# A minibinder against an archaeal Sm-like protein

The target is a putative snRNP Sm-like protein from Archaea.

Target sequence: MHSTMKPLEVIHSSMEKRVLVELKGGREYRGILEGYDHPHLNLILKNAEEYVNGEKKREIEKVIVRGDNIIYISP

Starting binder sequence: DEELRRFLEGIYKELSKYALRVEIDIFILEGLLNVDIIIDVDKNKFDEISKKIVPIVLEFFADYPPTDAIIPAIFQKMDPADQ

Here is the predicted structure of the unmutated complex.
């Protein structure tokens, strides 16, 4: 029964899968989740695409996203 | 500020042992402080080097003061203009 997975469990299950990470101010990263830390949930994304206000700006081999700035993570 | 500069100088020196060229660009975009670490190495070397460096960068910036959000990004780039 997994109807109420905890946020950390959702992130852990997304390891090596493509995720969308939304930050404050309309900034998004779409990439493969390579790692995370606990308890802050800072993320490492590989082969990421950076979007600012809906426009793709650049591709980044590895980006570190601070958990404090994350609004939303979509597996 | 001074701690960030020293950290980045250390990263620059370490990466320069393996890369043809290393650039570190710091700028603000959309209220976020961006730290771009650009490494001019072959693809296979990049994977090897990034496995060593990314955990160090994550650990430093994970505890960095949260007053401004910081986005460290690591790029593999071979610059054709320098060939």

All structures and binding effects here are computed rather than measured, and may be mistaken.

## Aspartate 36 to alanine, alanine 69 to lysine

Applied to the starting binder, these swaps are predicted to disfavor binding. The binder's Asp36, on strand 2, originally forms a salt bridge with target Arg58, while its loop residue Ala69 has no steady partner. Losing the bridge is a plausible cause, but the mutant cannot be placed reliably, and either swap could be responsible.

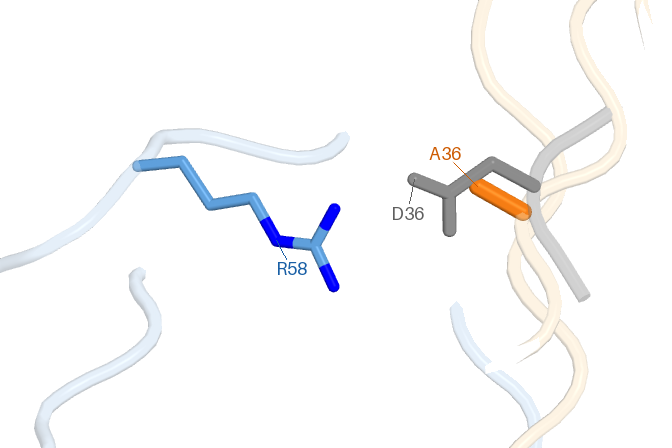
Aspartate 36 to alanine beside target Arg58, with the old side chain gray, the new one orange and the target residue blue. Throughout, dashed lines are the polar contacts of just the one model drawn; the text counts only contacts that most of the models share.

## Glutamate 14 to aspartate, aspartate 63 to glycine

The prediction for this pair is a probable wash, so the starting design stays. The positions lie in binder helices 1 and 2, and neither holds a steady contact with the target before or after.

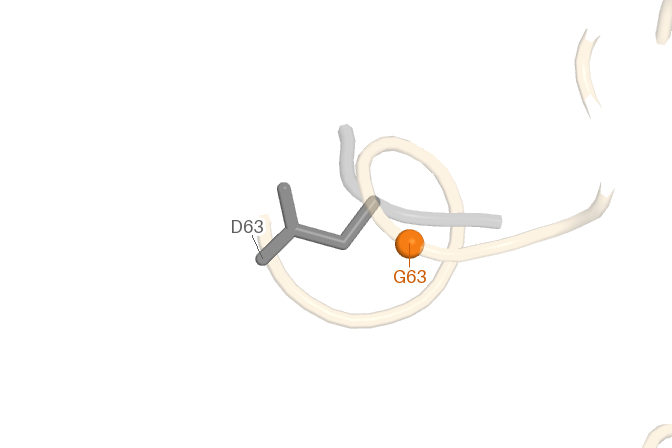
Aspartate 63 to glycine, with no target residue near enough to draw.

## Proline 66 to leucine, proline 72 to aspartate

With Leu66 and Asp72 in its loop, the binder is expected to hold the target about as firmly, and neither is kept. Position 66 only grazes the target in either form. Position 72 trades packing against target Ile64 for a salt bridge to target Arg27, and binder Gln76 gains a hydrogen bond to the backbone of target Glu59. The gains and loss may cancel.

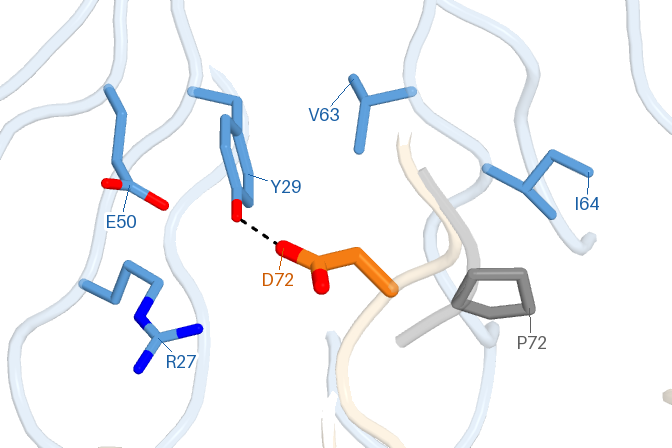
Proline 72 to aspartate, with the old binder laid onto the new pose, near target Arg27, Tyr29 and Ile64.

## Tyrosine 64 to glutamate, threonine 67 to proline

The binder with Glu64 and Pro67 is predicted to outbind the starting design and becomes the best design so far. Its Tyr64 had a backbone hydrogen bond to target Arg66, which Glu64 merely brushes, and position 67 has no steady contact either way.

The gains lie elsewhere: binder Phe61 settles against target Asn42 and Arg66, and binder Gln76 bonds to the backbone of target Glu59. Proline restricts a backbone, so a reshaped loop may seat its neighbors better, though neither swap can be credited alone.

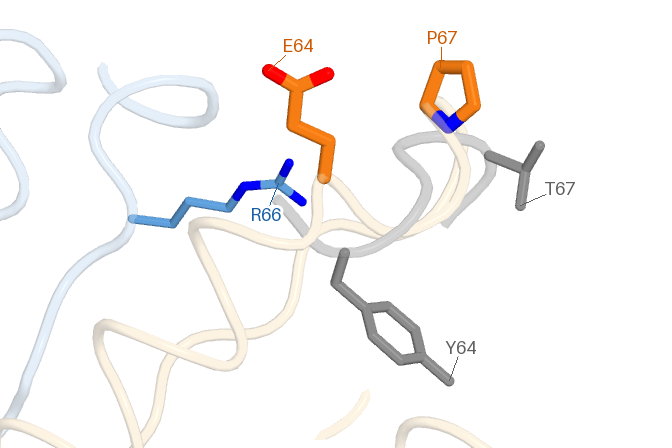
Tyrosine 64 to glutamate and threonine 67 to proline near target Arg66, with the old binder laid onto the new pose.

## Glutamate 48 to lysine, proline 65 to glycine

The mutant bearing Lys48 and Gly65 underperforms the best design so far in the prediction and is dropped. Position 48, in helix 2, has no steady contact with either charge. In the loop, binder Pro65 rests against target Arg66, which glycine hardly reaches, and binder Phe61 also loses target Asn42. A smaller residue and a looser loop may explain the decline.

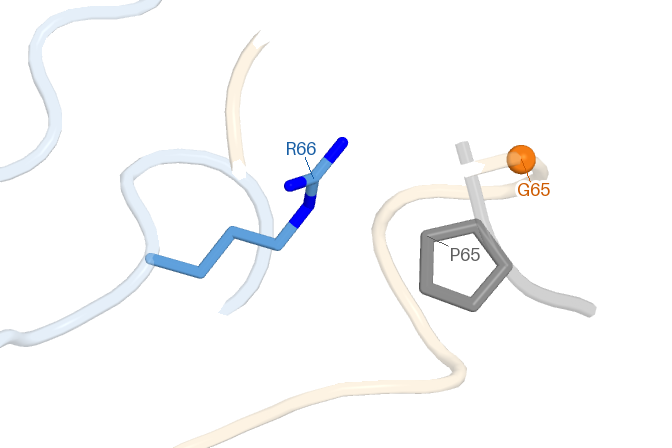
Proline 65 to glycine beside target Arg66.

## Isoleucine 70 to histidine, isoleucine 74 to glutamine

Made on the best design so far, these swaps are predicted to disfavor binding strongly. Beforehand, the binder's loop residue Ile70 skims target Asn69, and its Ile74, on strand 3, lies against target Ile60 and Val63. The mutant has no dependable bound structure. Polar glutamine probably suits that nonpolar patch poorly, although histidine may contribute.

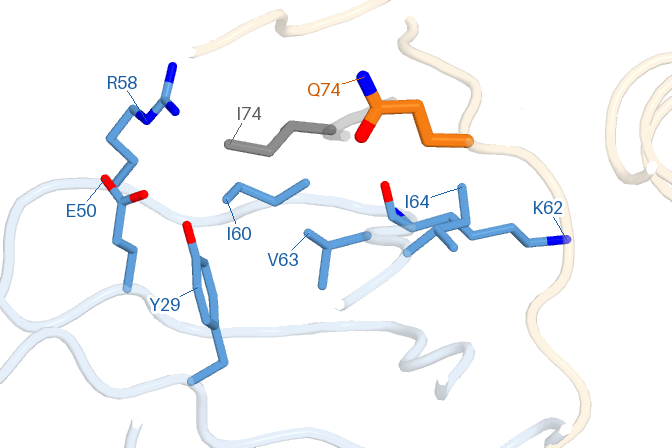
Isoleucine 74 to glutamine, laid onto the earlier pose, near target Ile60, Val63 and Ile64.

## Valine 54 to isoleucine, leucine 58 to isoleucine

These helix 2 swaps compute as a probable wash and are not retained. Binder position 54 still meets target Ile44 and Ile64, and position 58 still meets target Asn42. Elsewhere, binder Pro66 and Ala73 gain packing while Gln76 loses its hydrogen bond. This helix face seems to tolerate modest changes in aliphatic shape.

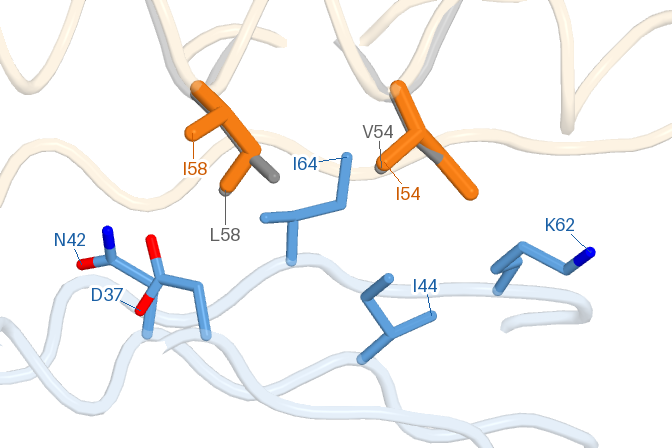
Valine 54 to isoleucine and leucine 58 to isoleucine, near target Asn42, Ile44 and Ile64.

## Proline 65 to tyrosine, phenylalanine 75 to tyrosine

With both tyrosines, the binder is expected to hold the target far less firmly. Its Pro65 had leaned on target Arg66, while its Phe75, on strand 3, paired backbones with target Lys62 and packed against that residue and Ile64. No reliable complex emerges for the mutant. Losing the loop proline or burying a new hydroxyl could each be costly.

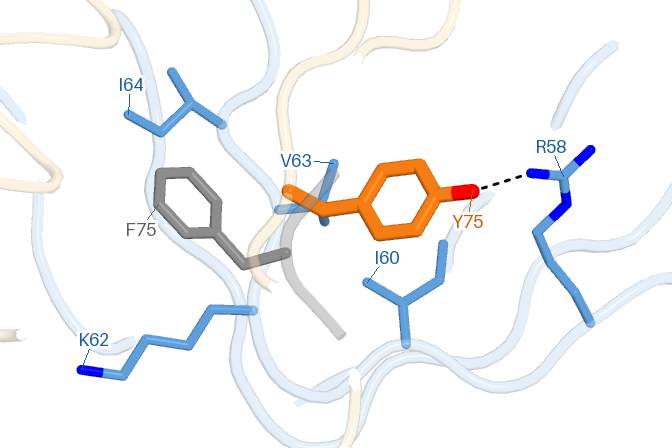
Phenylalanine 75 to tyrosine near target Ile60, Lys62 and Ile64.

## Glutamate 30 to phenylalanine, serine 50 to glycine

The binder with Phe30 and Gly50 is predicted to fall far short of the best design so far. Its loop residue Glu30 had contacted target Val52, and its Ser50, in helix 2, had packed and hydrogen-bonded with target Lys62. Glycine removes the hydroxyl and may weaken the helix, but the mutant's placement is too uncertain to show which swap matters.

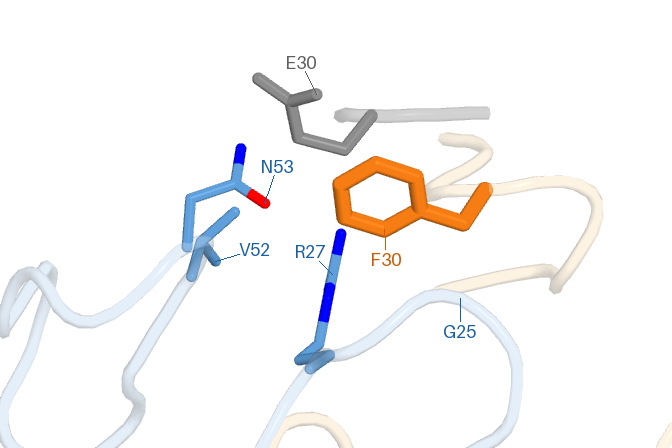
Glutamate 30 to phenylalanine, laid onto the earlier pose, near target Gly25, Arg27, Val52 and Asn53.

## Phenylalanine 27 to glutamine, glutamine 76 to arginine

The mutant bearing Gln27 and Arg76 is computed to perform like the best design so far, which stays. On binder strand 1, position 27 only brushes target Arg58 either way. On strand 3, position 76 exchanges a bond to the backbone of target Glu59 for a backbone hydrogen bond to target Glu61, apparently an even trade.

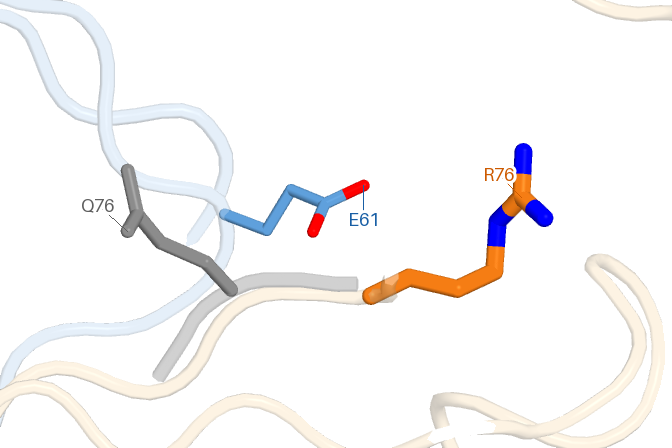
Glutamine 76 to arginine beside target Glu61, with the old binder laid onto the new pose.

## Leucine 32 to tyrosine, alanine 69 to proline

Applied to the best design so far, this pair favors predicted binding, and both swaps are carried forward. On binder strand 2, Leu32 packed against target Arg27. Tyr32 keeps that contact, reaches target Leu23 and Asn69, and hydrogen-bonds to the backbone of target Lys24. Binder loop position 69 shifts its light touch from target Arg66 to target Asn69.

Strand 3 also engages, with binder Ala73 meeting target Ile60 and binder Ile74 pairing backbones with target Glu61. Tyrosine's longer reach and a stiffer loop may both help.

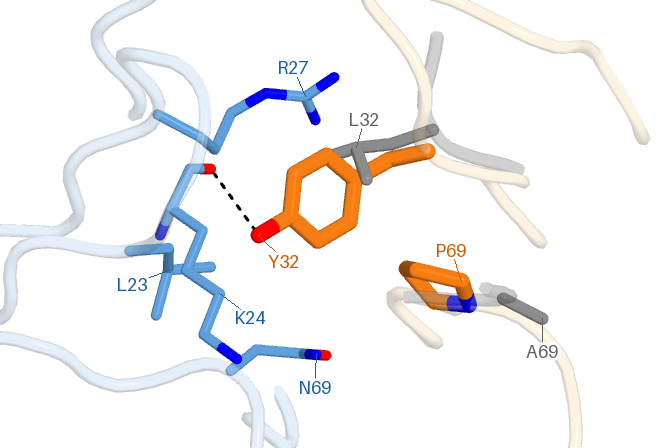
Leucine 32 to tyrosine and alanine 69 to proline, near target Leu23, Lys24, Arg27 and Asn69.

## Leucine 29 to aspartate, alanine 73 to glutamate

For these acidic swaps, the prediction is a probable large impairment. Binder Leu29, on strand 1, had a backbone hydrogen bond to target Arg27, and binder Ala73 sat against target Ile60. The mutant finds no convincing position on the target. A carboxylate is costly to bury against isoleucine, which offers one explanation, though Asp29 may also hurt.

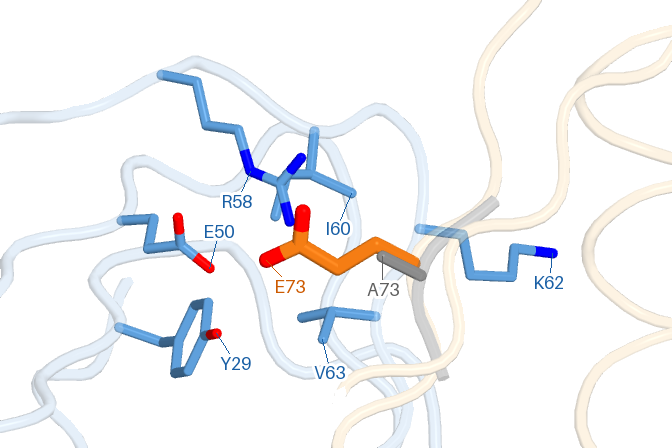
Alanine 73 to glutamate, laid onto the earlier pose, near target Tyr29, Glu50 and Ile60.

## Phenylalanine 61 to tyrosine, phenylalanine 75 to arginine

With Tyr61 and Arg75, the modelled binder holds the target less firmly. Its Tyr61, in helix 2, keeps the old ring's contacts and adds a hydrogen bond to the backbone of target Ile64. Its Arg75 gives up packing against target Arg58 and Ile60 for a hydrogen bond to the target's Glu59 backbone and a salt bridge to its Glu61.

That arginine also brings positive charge close to target Arg58, and binder Ile74 loses its backbone pairing with target Glu61. These costs appear to outweigh the new polar bonds.

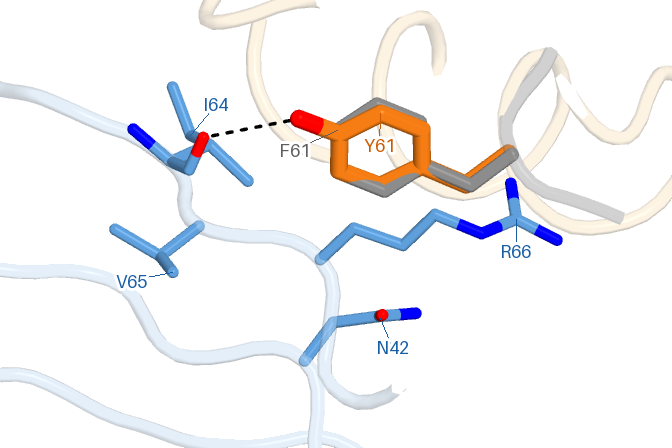
Phenylalanine 61 to tyrosine among target Asn42, Ile64, Val65 and Arg66.

## Aspartate 36 to tryptophan, alanine 73 to phenylalanine

The binder with Trp36 and Phe73 is predicted to underperform the best design so far by a wide margin. Tryptophan lies against target Arg58 but cannot form the salt bridge. Binder position 73 leaves target Ile60 and pairs backbones with target Ile64, while binder Pro72 and Ile74 lose backbone bonds to target Ile64 and Glu61, respectively. Both the missing charge and a strand displaced by bulk are plausible causes.

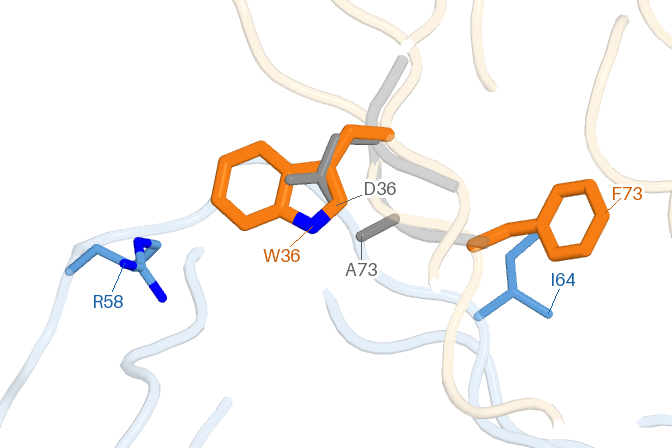
Alanine 73 to phenylalanine and aspartate 36 to tryptophan near target Arg58 and Ile64, with the old binder laid onto the new pose.

## Isoleucine 74 to valine, phenylalanine 75 to leucine

The mutant bearing Val74 and Leu75 is computed to underperform the best design so far and is set aside. The two positions roughly exchange partners: 74 moves from target Lys62 and Ile64 to Ile60, and 75 does the reverse. Binder Tyr32 also loses target Leu23 and its bond to target Lys24. Smaller side chains may fill this surface less well, even when they remain hydrophobic.

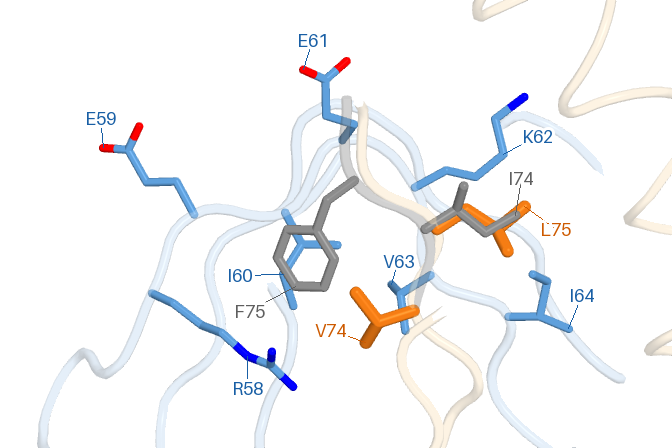
Isoleucine 74 to valine and phenylalanine 75 to leucine, along target Arg58 through Ile64.

## Glutamate 48 to lysine, isoleucine 70 to valine

Applied to the best design so far, these swaps are predicted to favor binding strongly, and both are kept. Where binder Ile70 only grazed target Asn69, Val70 nestles against target Leu23, Lys24 and Asn69. The pose shifts: binder Leu29 trades its backbone bond for packing against target Arg27 and Val52, binder Glu30 moves to target Gly25, and binder Tyr32 leaves target Leu23.

The smaller valine may let the loop sit closer. Position 48 still has no steady contact, and Lys48 also appeared in a losing mutant, so valine is the likelier cause, though it is never tested alone.

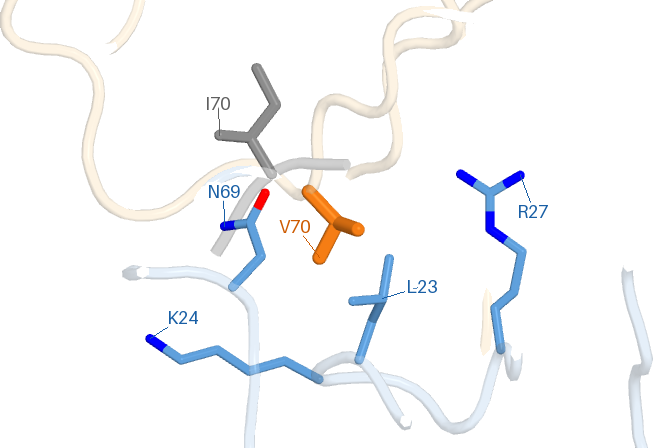
Isoleucine 70 to valine near target Leu23, Lys24, Arg27 and Asn69, with the old binder laid onto the new pose.

## What the target wants from a binder

The best design overall carries Tyr32, Lys48, Glu64, Pro67, Pro69 and Val70. It is predicted to bind far better than the start, with a confidently modelled interface.

Final binder sequence: DEELRRFLEGIYKELSKYALRVEIDIFILEGYLNVDIIIDVDKNKFDKISKKIVPIVLEFFADEPPPDPVIPAIFQKMDPADQ

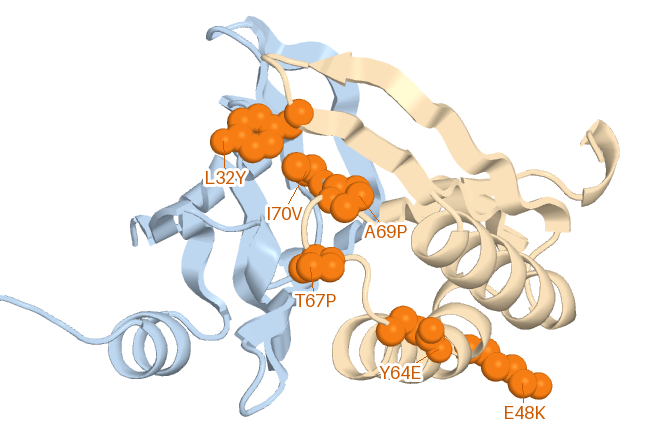
The final complex, with the target pale blue, the binder pale orange and side chains that differ from the start as orange spheres.

The predictions favor a binder strand that pairs with the target's backbone, here through Ala73 and Phe75 to target Ile64 and Lys62. They prefer small alanine at binder position 73, followed by full-sized nonpolar Ile74 and Phe75. Alongside, a hydrophobic helix face of binder Val54, Val57, Leu58 and Phe61 covers target Asn42, Ile44 and Ile64, with isoleucine tolerated at 54 and 58.

They also favor a proline-rich loop beside target Arg66 and Asn69, with compact binder Val70 and aromatic Tyr32 near target Leu23 to Gly25. An acid at binder position 36 complements target Arg27 and Arg58, despite the nearby target Glu50.

Because the swaps come in pairs, each warning is an inference. The predictions disfavor removing the binder's Asp36 or Pro65, putting bulk or charge at 73, and making 74 and 75 smaller or more polar, including placing a positive charge beside target Arg58.